Interviewer: The target is the molybdopterin synthase sulfur carrier subunit from Actinomycetes: MQVHFFAAARSAAGTAQLSVPLAELSSATLGALIEHLGQSLEGTTPSGLTLAQVMEQCSFLVNGARSDAQAPLQDTDRVDVLPPFAGG

The starting antibody Fv, numbered sequentially along each chain, is: VH: EVQLVESGGDLVKPGGSLKLSCAASRFTDEFVSFSWVRQTPDKRLEWVATIEVSYGETYYPDSVKGRFTISRDNAKNTLYLQMSSLRSEDTAMYYCARHYLVAMAYWGQGTSVTVSS VL: DVVMTQTPLSLPVSLGDQASISCRSSQSLKNGKGNSLLHWYLQKPGQSPKVLMYKASNRFSGVSDRFSGSGSGTDFTLKISRVEAEDLGVYFCSQDLDRSITFGAGTKLELK

Co-folded model of the target and the binder:
């Protein structure tokens, strides 16, 4: 699937987007993808937050639909990682 | 202290264009977001645009997508709302707001836009 | 689209009354950490909206402890323990999950 990161999630991921095959995941679920991303990407925000920490505050879209950790994934899916709007 | 001052509101005809400005303090804070919110004559609030300043990421509801563009000028600590293809339903008081603790914590005084024949 | 429903739309009170305002969302407002991204604003007559509460139950700095927020997921309540004249105006709830913002229609708190 194609994963797109926004704002603080993009900063912590070190990239705006990433391709992740289902074969890399422990299961074909959004929860497994979130865990994989938090373990595999090493960037931080300038204030020192890891991607795992940023994703605790995020919502997630699968093909534009809000989804939870149980949502099934396919290799053709798009996943958006959306932190809430922030300031300061 | 956070201060926000909107300007550029006017009377325009349907199909016209208008550019609103918002002068803001603390513009360069990390991952700060600013929003435009309008209040229609019936006093309802409607979000119309958000910009995240660090990457310049922008977001719009379907009602204005393709007609409104939020932008920023970091050197002037100013954000803009370019409005085009204006309709009578765009008549509102337009507020600029800065996010803090997720919520829109700081609001300007607003600038009035009237779209009328 | 997340629809925000406020009740009542008008709430007549006497000064010193307790007031209660409801906000309901069409979808859960919980983020990944379980916080509900539901906020409350007050617009006094002739003024811009001002933030009162963030993430359902947290008072913004300088907001009186007479205000309290409760609820999670889809059902939320704002309470005012003793209404004062400065509390009169229109109360709005909002959500901003998924980088989209929607507001309730507002609740007008006014004197009987």
């Amino acid at each position: 699937m194609q994963v797109h990161f926004f704002a603080a999630a993009r900063s912590a991921a070190g990239t705006a987007q990433l391709s992740v095959p289902l074969a890399e995941l422990s299961s074909a679920t959004l929860g497994a993808l979130i865990e994989h991303l938090g373990q595999s990407l090493e960037g931080t925000t300038p204030s020192g937050l890891t991607l795992a920490q940023v994703m605790e505050q995020c919502s997630f879209l699968v093909n534009g639909a809000r989804s939870d950790a149980q949502a099934p994934l396919q290799d053709t899916d798009r996943v958006d990682v959306l932190p809430p709007f922030a300031g300061g | 202290e956070v201060q926000l001052v909107e300007s550029g509101g006017d009377l325009v005809k349907p199909g016209g264009s208008l550019k609103l400005s918002c002068a803001a303090s603390r513009f360069t804070d990390e991952f700060v977001s600013f929003s435009w919110v309008r209040q229609t004559p019936d006093k309802r609030l409607e979000w119309v645009a958000t910009i995240e300043v660090s990457y310049g990421e922008t977001y719009y509801p379907d009602s204005v997508k393709g007609r409104f563009t939020i932008s920023r000028d970091n050197a002037k600590n100013t954000l803009y709302l370019q409005m085009s293809s204006l309709r009578s339903e765009d008549t509102a008081m337009y507020y600029c707001a800065r996010h803090y603790l997720v919520a829109m914590a700081y609001w300007g005084q607003g600038t009035s836009v009237t779209v009328s024949s | 689209d997340v629809v925000m429903t406020q009740t009542p739309l008008s709430l007549p009170v006497s000064l010193g009354d307790q007031a209660s305002i409801s906000c309901r969302s069409s979808q859960s407002l919980k983020n990944g950490k379980g916080n509900s991204l539901l906020h409350w604003y007050l617009q006094k007559p002739g003024q811009s909206p001002k933030v009162l509460m963030y993430k359902a139950s947290n008072r913004f700095s300088g907001v009186s402890d007479r205000f309290s927020g409760s609820g999670s997921g889809t059902d939320f309540t704002l309470k005012i323990s003793r209404v004062e004249a400065e509390d009169l105006g229109v109360y709005f709830c909002s959500q901003d999950l998924d980088r989209s913002i929607t507001f309730g229609a507002g609740t007008k708190l006014e004197l009987k």

Designer: Every structure and outcome here is a computed prediction, with no measurement behind it.

Interviewer: Consider heavy Tyr55Asn with light Asp98Glu. The tyrosine rests against target Ala7, Arg10 and Ser11, while the aspartate hydrogen-bonds to target Ser59 and touches Leu61. Does the pair raise, lower or preserve binding?

Designer: It lowers predicted binding sharply, leaving no reliable bound arrangement. Asparagine may cover too little surface, or glutamate may overshoot the serine, but their effects can't be separated.

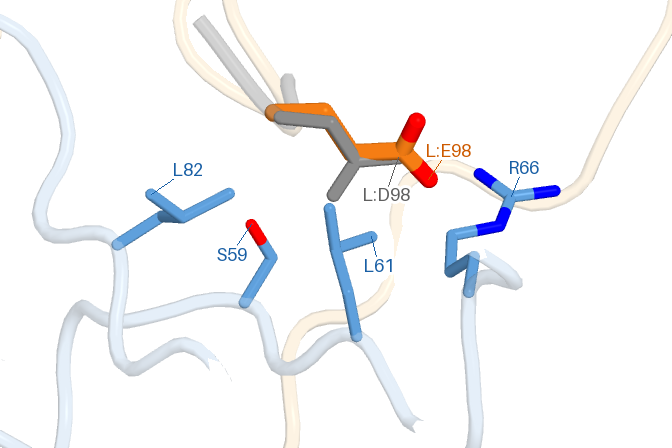
Light Asp98Glu, with the old side chain in gray, the new in orange, and target Ser59, Leu61, Arg66 and Leu82 in blue. Throughout, dashed lines are the polar contacts of just the one model drawn; the text counts only contacts that most of the models share.

Interviewer: Heavy Phe31 touches target Ala7, Ala8, Ser11 and Pro46. Heavy Ser33 meets target Phe85 and bonds backbone to backbone with Ala86. Is Phe31Tyr with Ser33Gly predicted to improve on the starting design?

Designer: No, it is a large step backward, with no dependable pose. The added hydroxyl may fit poorly, or glycine may loosen the loop.

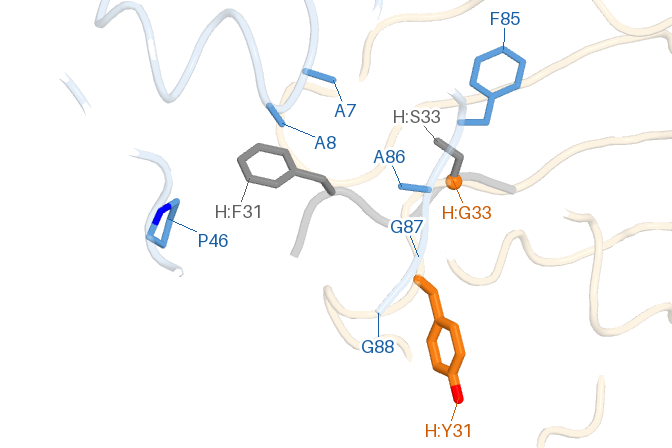
Heavy Phe31Tyr and Ser33Gly laid onto the earlier pose, near target Ala7, Pro46, Phe85 and Ala86.

Interviewer: Does binding survive heavy Phe31Ile alone, at that same patch around target Ala7 and Pro46?

Designer: No, it is predicted to weaken greatly, and the antibody's placement becomes uncertain. Isoleucine is hydrophobic too, so the flat ring's shape probably matters.

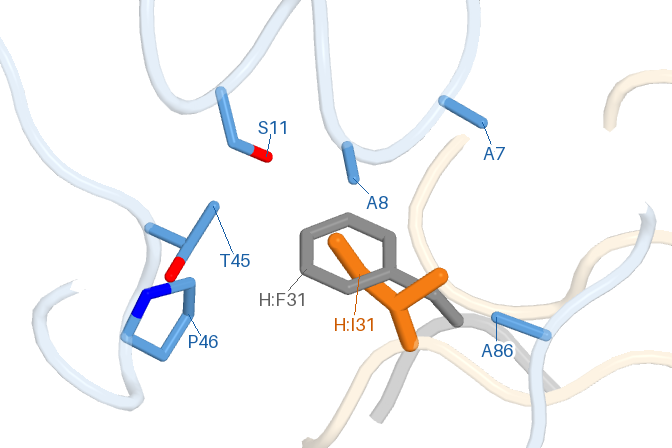
Heavy Phe31Ile beside target Ala7, Ala8, Ser11 and Pro46.

Interviewer: Heavy Thr50 lies against target Phe85. Does Thr50Asn reduce affinity?

Designer: No, predicted affinity seems steady. Asparagine still meets Phe85, which gains contact with light Asp96 and loses it with heavy Tyr59. Either small polar residue apparently serves, and threonine stays.

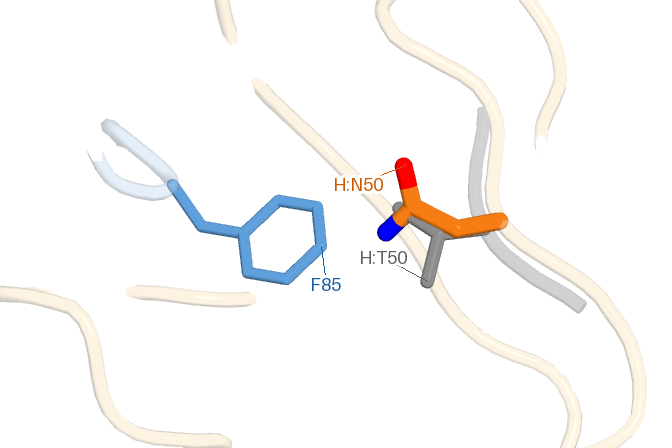
Heavy Thr50Asn beside target Phe85.

Interviewer: Light Asp96, in CDR-L3, has no consistent target contact in the starting design. What would you expect Asp96Ser to do, if anything?

Designer: Probably strengthen binding, according to the prediction, so this mutant becomes the current lead. Serine has no consistent contact either, so the contacts don't explain the gain.

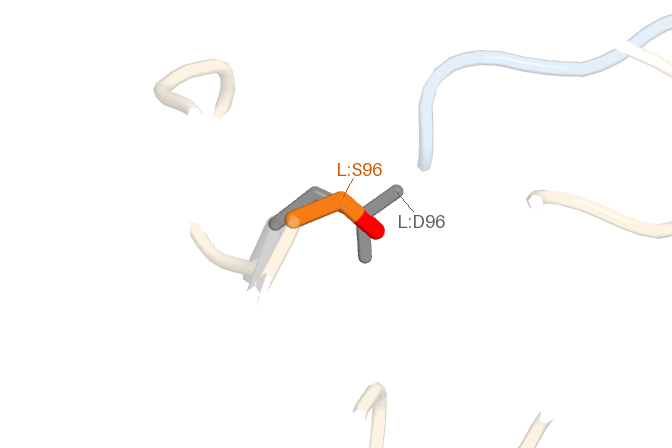
Light Asp96Ser, with no target residue close enough to draw.

Interviewer: Consider heavy Ser33Leu with heavy Thr50Val. Both original residues touch target Phe85, and the serine has its backbone bond to Ala86. Does binding rise, fall or hold?

Designer: It falls steeply in the prediction, with no trustworthy pose. Leucine may crowd the space around Phe85, though either lost hydroxyl could also matter.

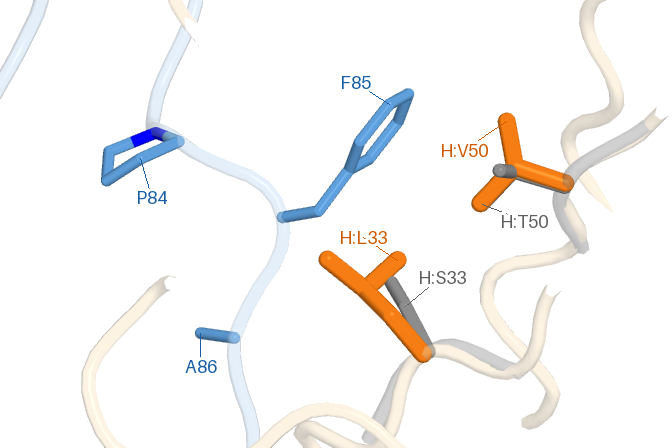
Heavy Ser33Leu and Thr50Val laid onto the earlier pose, near target Pro84, Phe85 and Ala86.

Interviewer: Light Asp98 now touches target Leu61 and Arg66 and hydrogen-bonds to Ser59. Is Asp98Val predicted to improve on the current lead?

Designer: No, it is far worse, and no convincing complex emerges. Valine's side chain can neither hydrogen-bond to the serine nor complement the arginine's charge, which likely explains the loss.

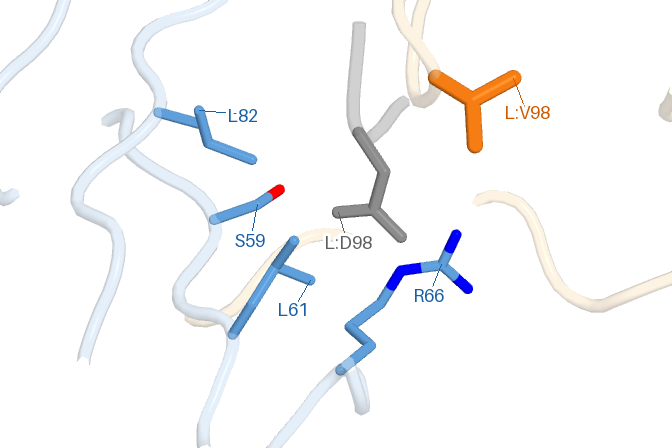
Light Asp98Val among target Ser59, Leu61, Arg66 and Leu82.

Interviewer: Heavy Glu57 touches target Phe6 and bonds to Ala7's backbone. Light Arg99 lies along target Leu82, Pro83 and Phe85, bonding to Pro83's backbone. Does binding survive Glu57Asp with Arg99Tyr intact?

Designer: No, modelled binding weakens severely, and the pose is unresolved. Aspartate may fall short, and tyrosine probably can't reproduce arginine's bond. Either could be responsible.

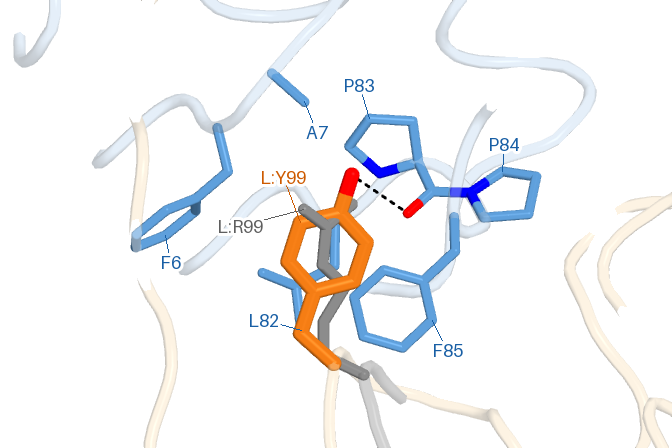
Light Arg99Tyr near target Leu82, Pro83, Pro84 and Phe85.

Interviewer: In the current lead, heavy Phe31 contacts target Ala7, Ala8, Ser11, Thr45 and Pro46. Does Phe31Tyr by itself reduce affinity?

Designer: Yes, computed affinity seems to decrease. Tyrosine keeps target Ala8, Thr45 and Pro46 and adds a hydrogen bond to Ser47, but leaves Ala7 and Ser11. The new bond apparently doesn't repay the lost packing.

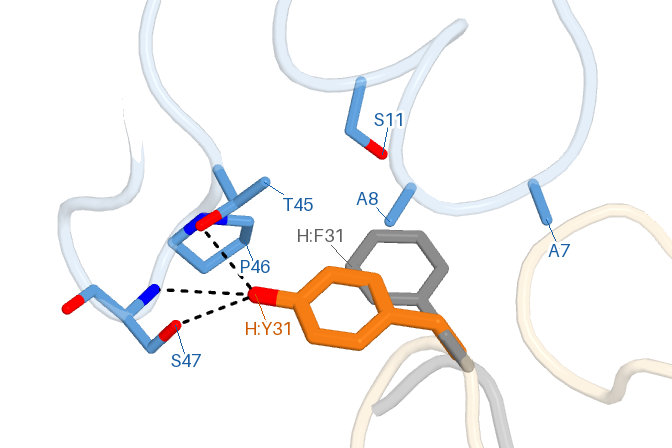
Heavy Phe31Tyr among target Ala7, Ala8, Ser11, Thr45, Pro46 and Ser47.

Interviewer: Light Leu97 sits against target Ser59 and Arg66. What do you expect from Leu97Ile?

Designer: Stronger predicted binding, and it joins light Asp96Ser in the current lead. Isoleucine has the same partners. Elsewhere, heavy Glu30 gains a hydrogen bond to target Ser47, and heavy His99 loses touch with target Ala86. Branching nearer the backbone might steady the loop, but the contacts give no clear cause.

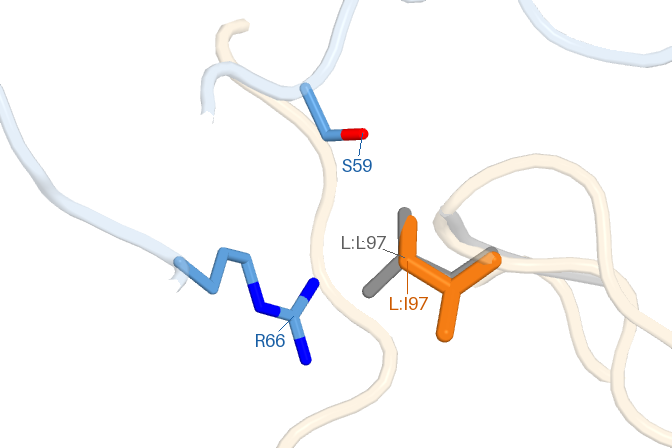
Light Leu97Ile beside target Ser59 and Arg66.

Interviewer: Consider heavy Phe31Gln with heavy Val32Asn. The ring still spans its patch from target Ala7 to Pro46, while the valine only grazes target Ala86 and Gly87. Is binding raised, lowered or preserved?

Designer: Greatly lowered, by prediction. Glutamine leaves the patch and just brushes target Gly87, while asparagine bonds to Gly88's backbone. Heavy Ser33 gains a bond to target Ala86 but loses Phe85, and heavy Glu30 loses target Ser47. Other gains, including heavy Tyr55 bonding to target Ser11, seem unable to replace the aromatic packing, though neither substitution is isolated.

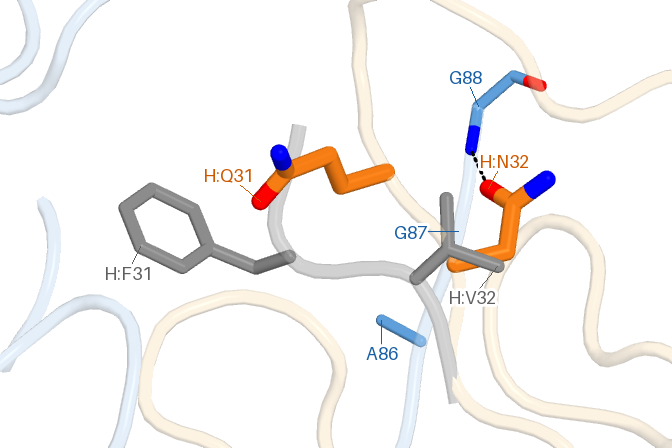
Heavy Phe31Gln and Val32Asn, with the old binder laid onto the new pose, near target Ala86, Gly87 and Gly88.

Interviewer: Heavy Ser33 meets target Phe85 and Ala86, and light Gly32 makes only a backbone hydrogen bond with target Cys58. Is Ser33Asp with Gly32Leu predicted to be an improvement?

Designer: Yes, a large one, and both enter the current lead. Each keeps its backbone bond. Leucine reaches target Ile34, Met55, Glu56 and Phe60, plausibly covering a largely hydrophobic surface that glycine leaves bare. Aspartate retains target Phe85, nestles against Ala86 and adds a hydrogen bond to its backbone, while heavy His99 regains that alanine. Both substitutions look useful, but neither can take the credit alone.

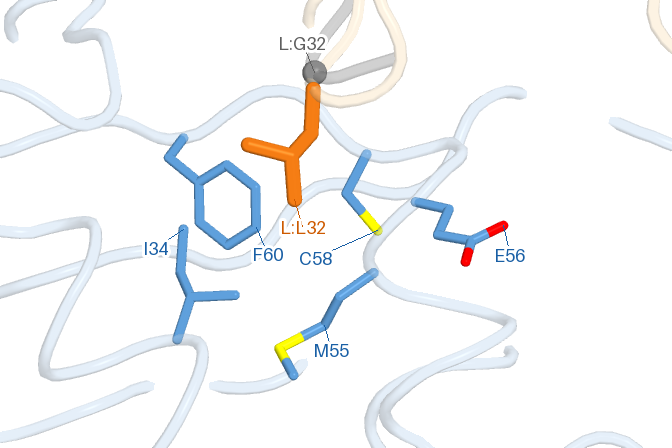
Light Gly32Leu among target Ile34, Met55, Glu56, Cys58 and Phe60.

Interviewer: Heavy Phe31 now touches only target Pro46. Does binding survive Phe31Tyr in this setting?

Designer: Yes, it is predicted to stay intact, though without a gain, so phenylalanine remains. Tyrosine touches target Pro46 and Ser47. With the ring already away from Ala7 and Ser11, there is presumably less to lose than before.

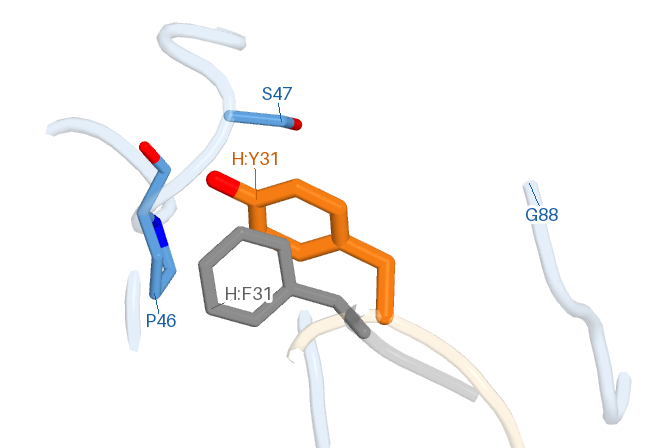
Heavy Phe31Tyr near target Pro46, Ser47 and Gly88.

Interviewer: Heavy Asp33 engages target Phe85 and Ala86, and light Ile101 also leans on that phenylalanine. Does Asp33Trp with Ile101Tyr reduce affinity?

Designer: Yes, expected affinity drops sharply, and the mutant has no credible pose. Two bulky aromatics probably overfill the space around Phe85, and aspartate's extra hydrogen bond would go too. Their separate costs are unknown.

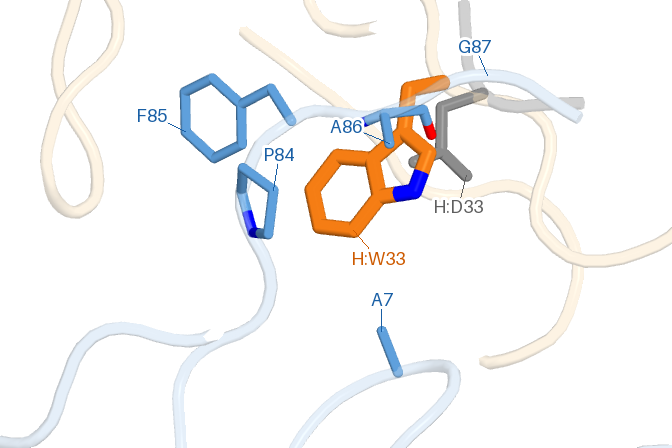
Heavy Asp33Trp near target Pro84, Phe85, Ala86 and Gly87.

Interviewer: Heavy Glu57 now forms a salt bridge with target Arg10. What would Glu57Gln do to binding?

Designer: Probably nothing, as the prediction is about level, so glutamate stays. Glutamine gives up the salt bridge and rests against target Phe6, suggesting that the charge is dispensable.

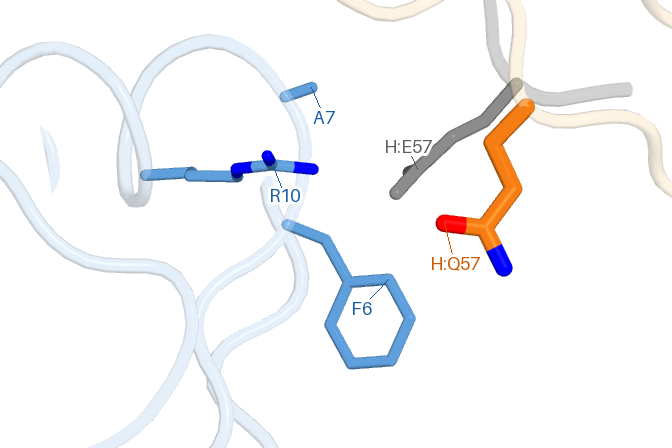
Heavy Glu57Gln beside target Phe6, Ala7 and Arg10.

Interviewer: Which design comes out best overall?

Designer: The one carrying heavy Ser33Asp and light Gly32Leu, Asp96Ser and Leu97Ile. It has a confidently modelled interface and is predicted to bind far better than the start: VH: EVQLVESGGDLVKPGGSLKLSCAASRFTDEFVDFSWVRQTPDKRLEWVATIEVSYGETYYPDSVKGRFTISRDNAKNTLYLQMSSLRSEDTAMYYCARHYLVAMAYWGQGTSVTVSS VL: DVVMTQTPLSLPVSLGDQASISCRSSQSLKNLKGNSLLHWYLQKPGQSPKVLMYKASNRFSGVSDRFSGSGSGTDFTLKISRVEAEDLGVYFCSQSIDRSITFGAGTKLELK

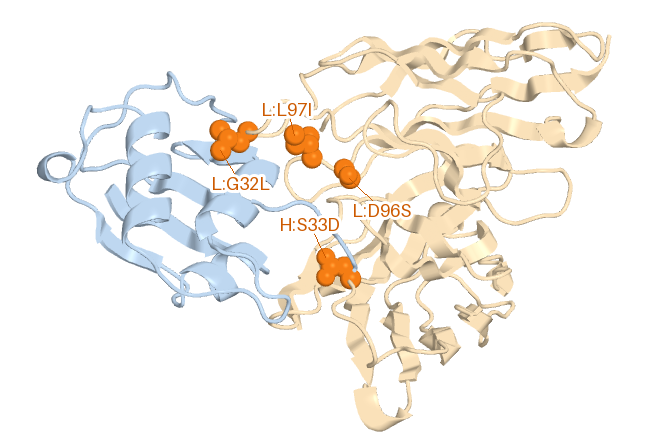
The whole final complex, with the target pale blue, the binder pale orange and the substituted side chains as orange spheres.

Interviewer: What does this target want from a binder?

Designer: The predictions favor a close fit around its C-terminal tail. Heavy Trp47, Thr50, Tyr59 and His99 and light Arg99 and Ile101 surround target Phe85, while a small hydrogen-bond acceptor, heavy Asp33, holds target Ala86's backbone. That aspartate is favored together with hydrophobic light Leu32, against target Ile34, Met55 and Phe60.

In the light chain, they also favor serine at 96, with isoleucine at 97 and aspartate at 98 facing target Ser59 and Arg66. In the heavy chain, they favor an aromatic ring at 31 against target Pro46, retain Tyr55 by target Arg10 and Ser11, and accept glutamate or glutamine at 57.

They argue against removing the ring at heavy 31 or putting valine at light 98. Extra bulk around target Phe85 also looks unfavorable, although that evidence comes only from paired substitutions.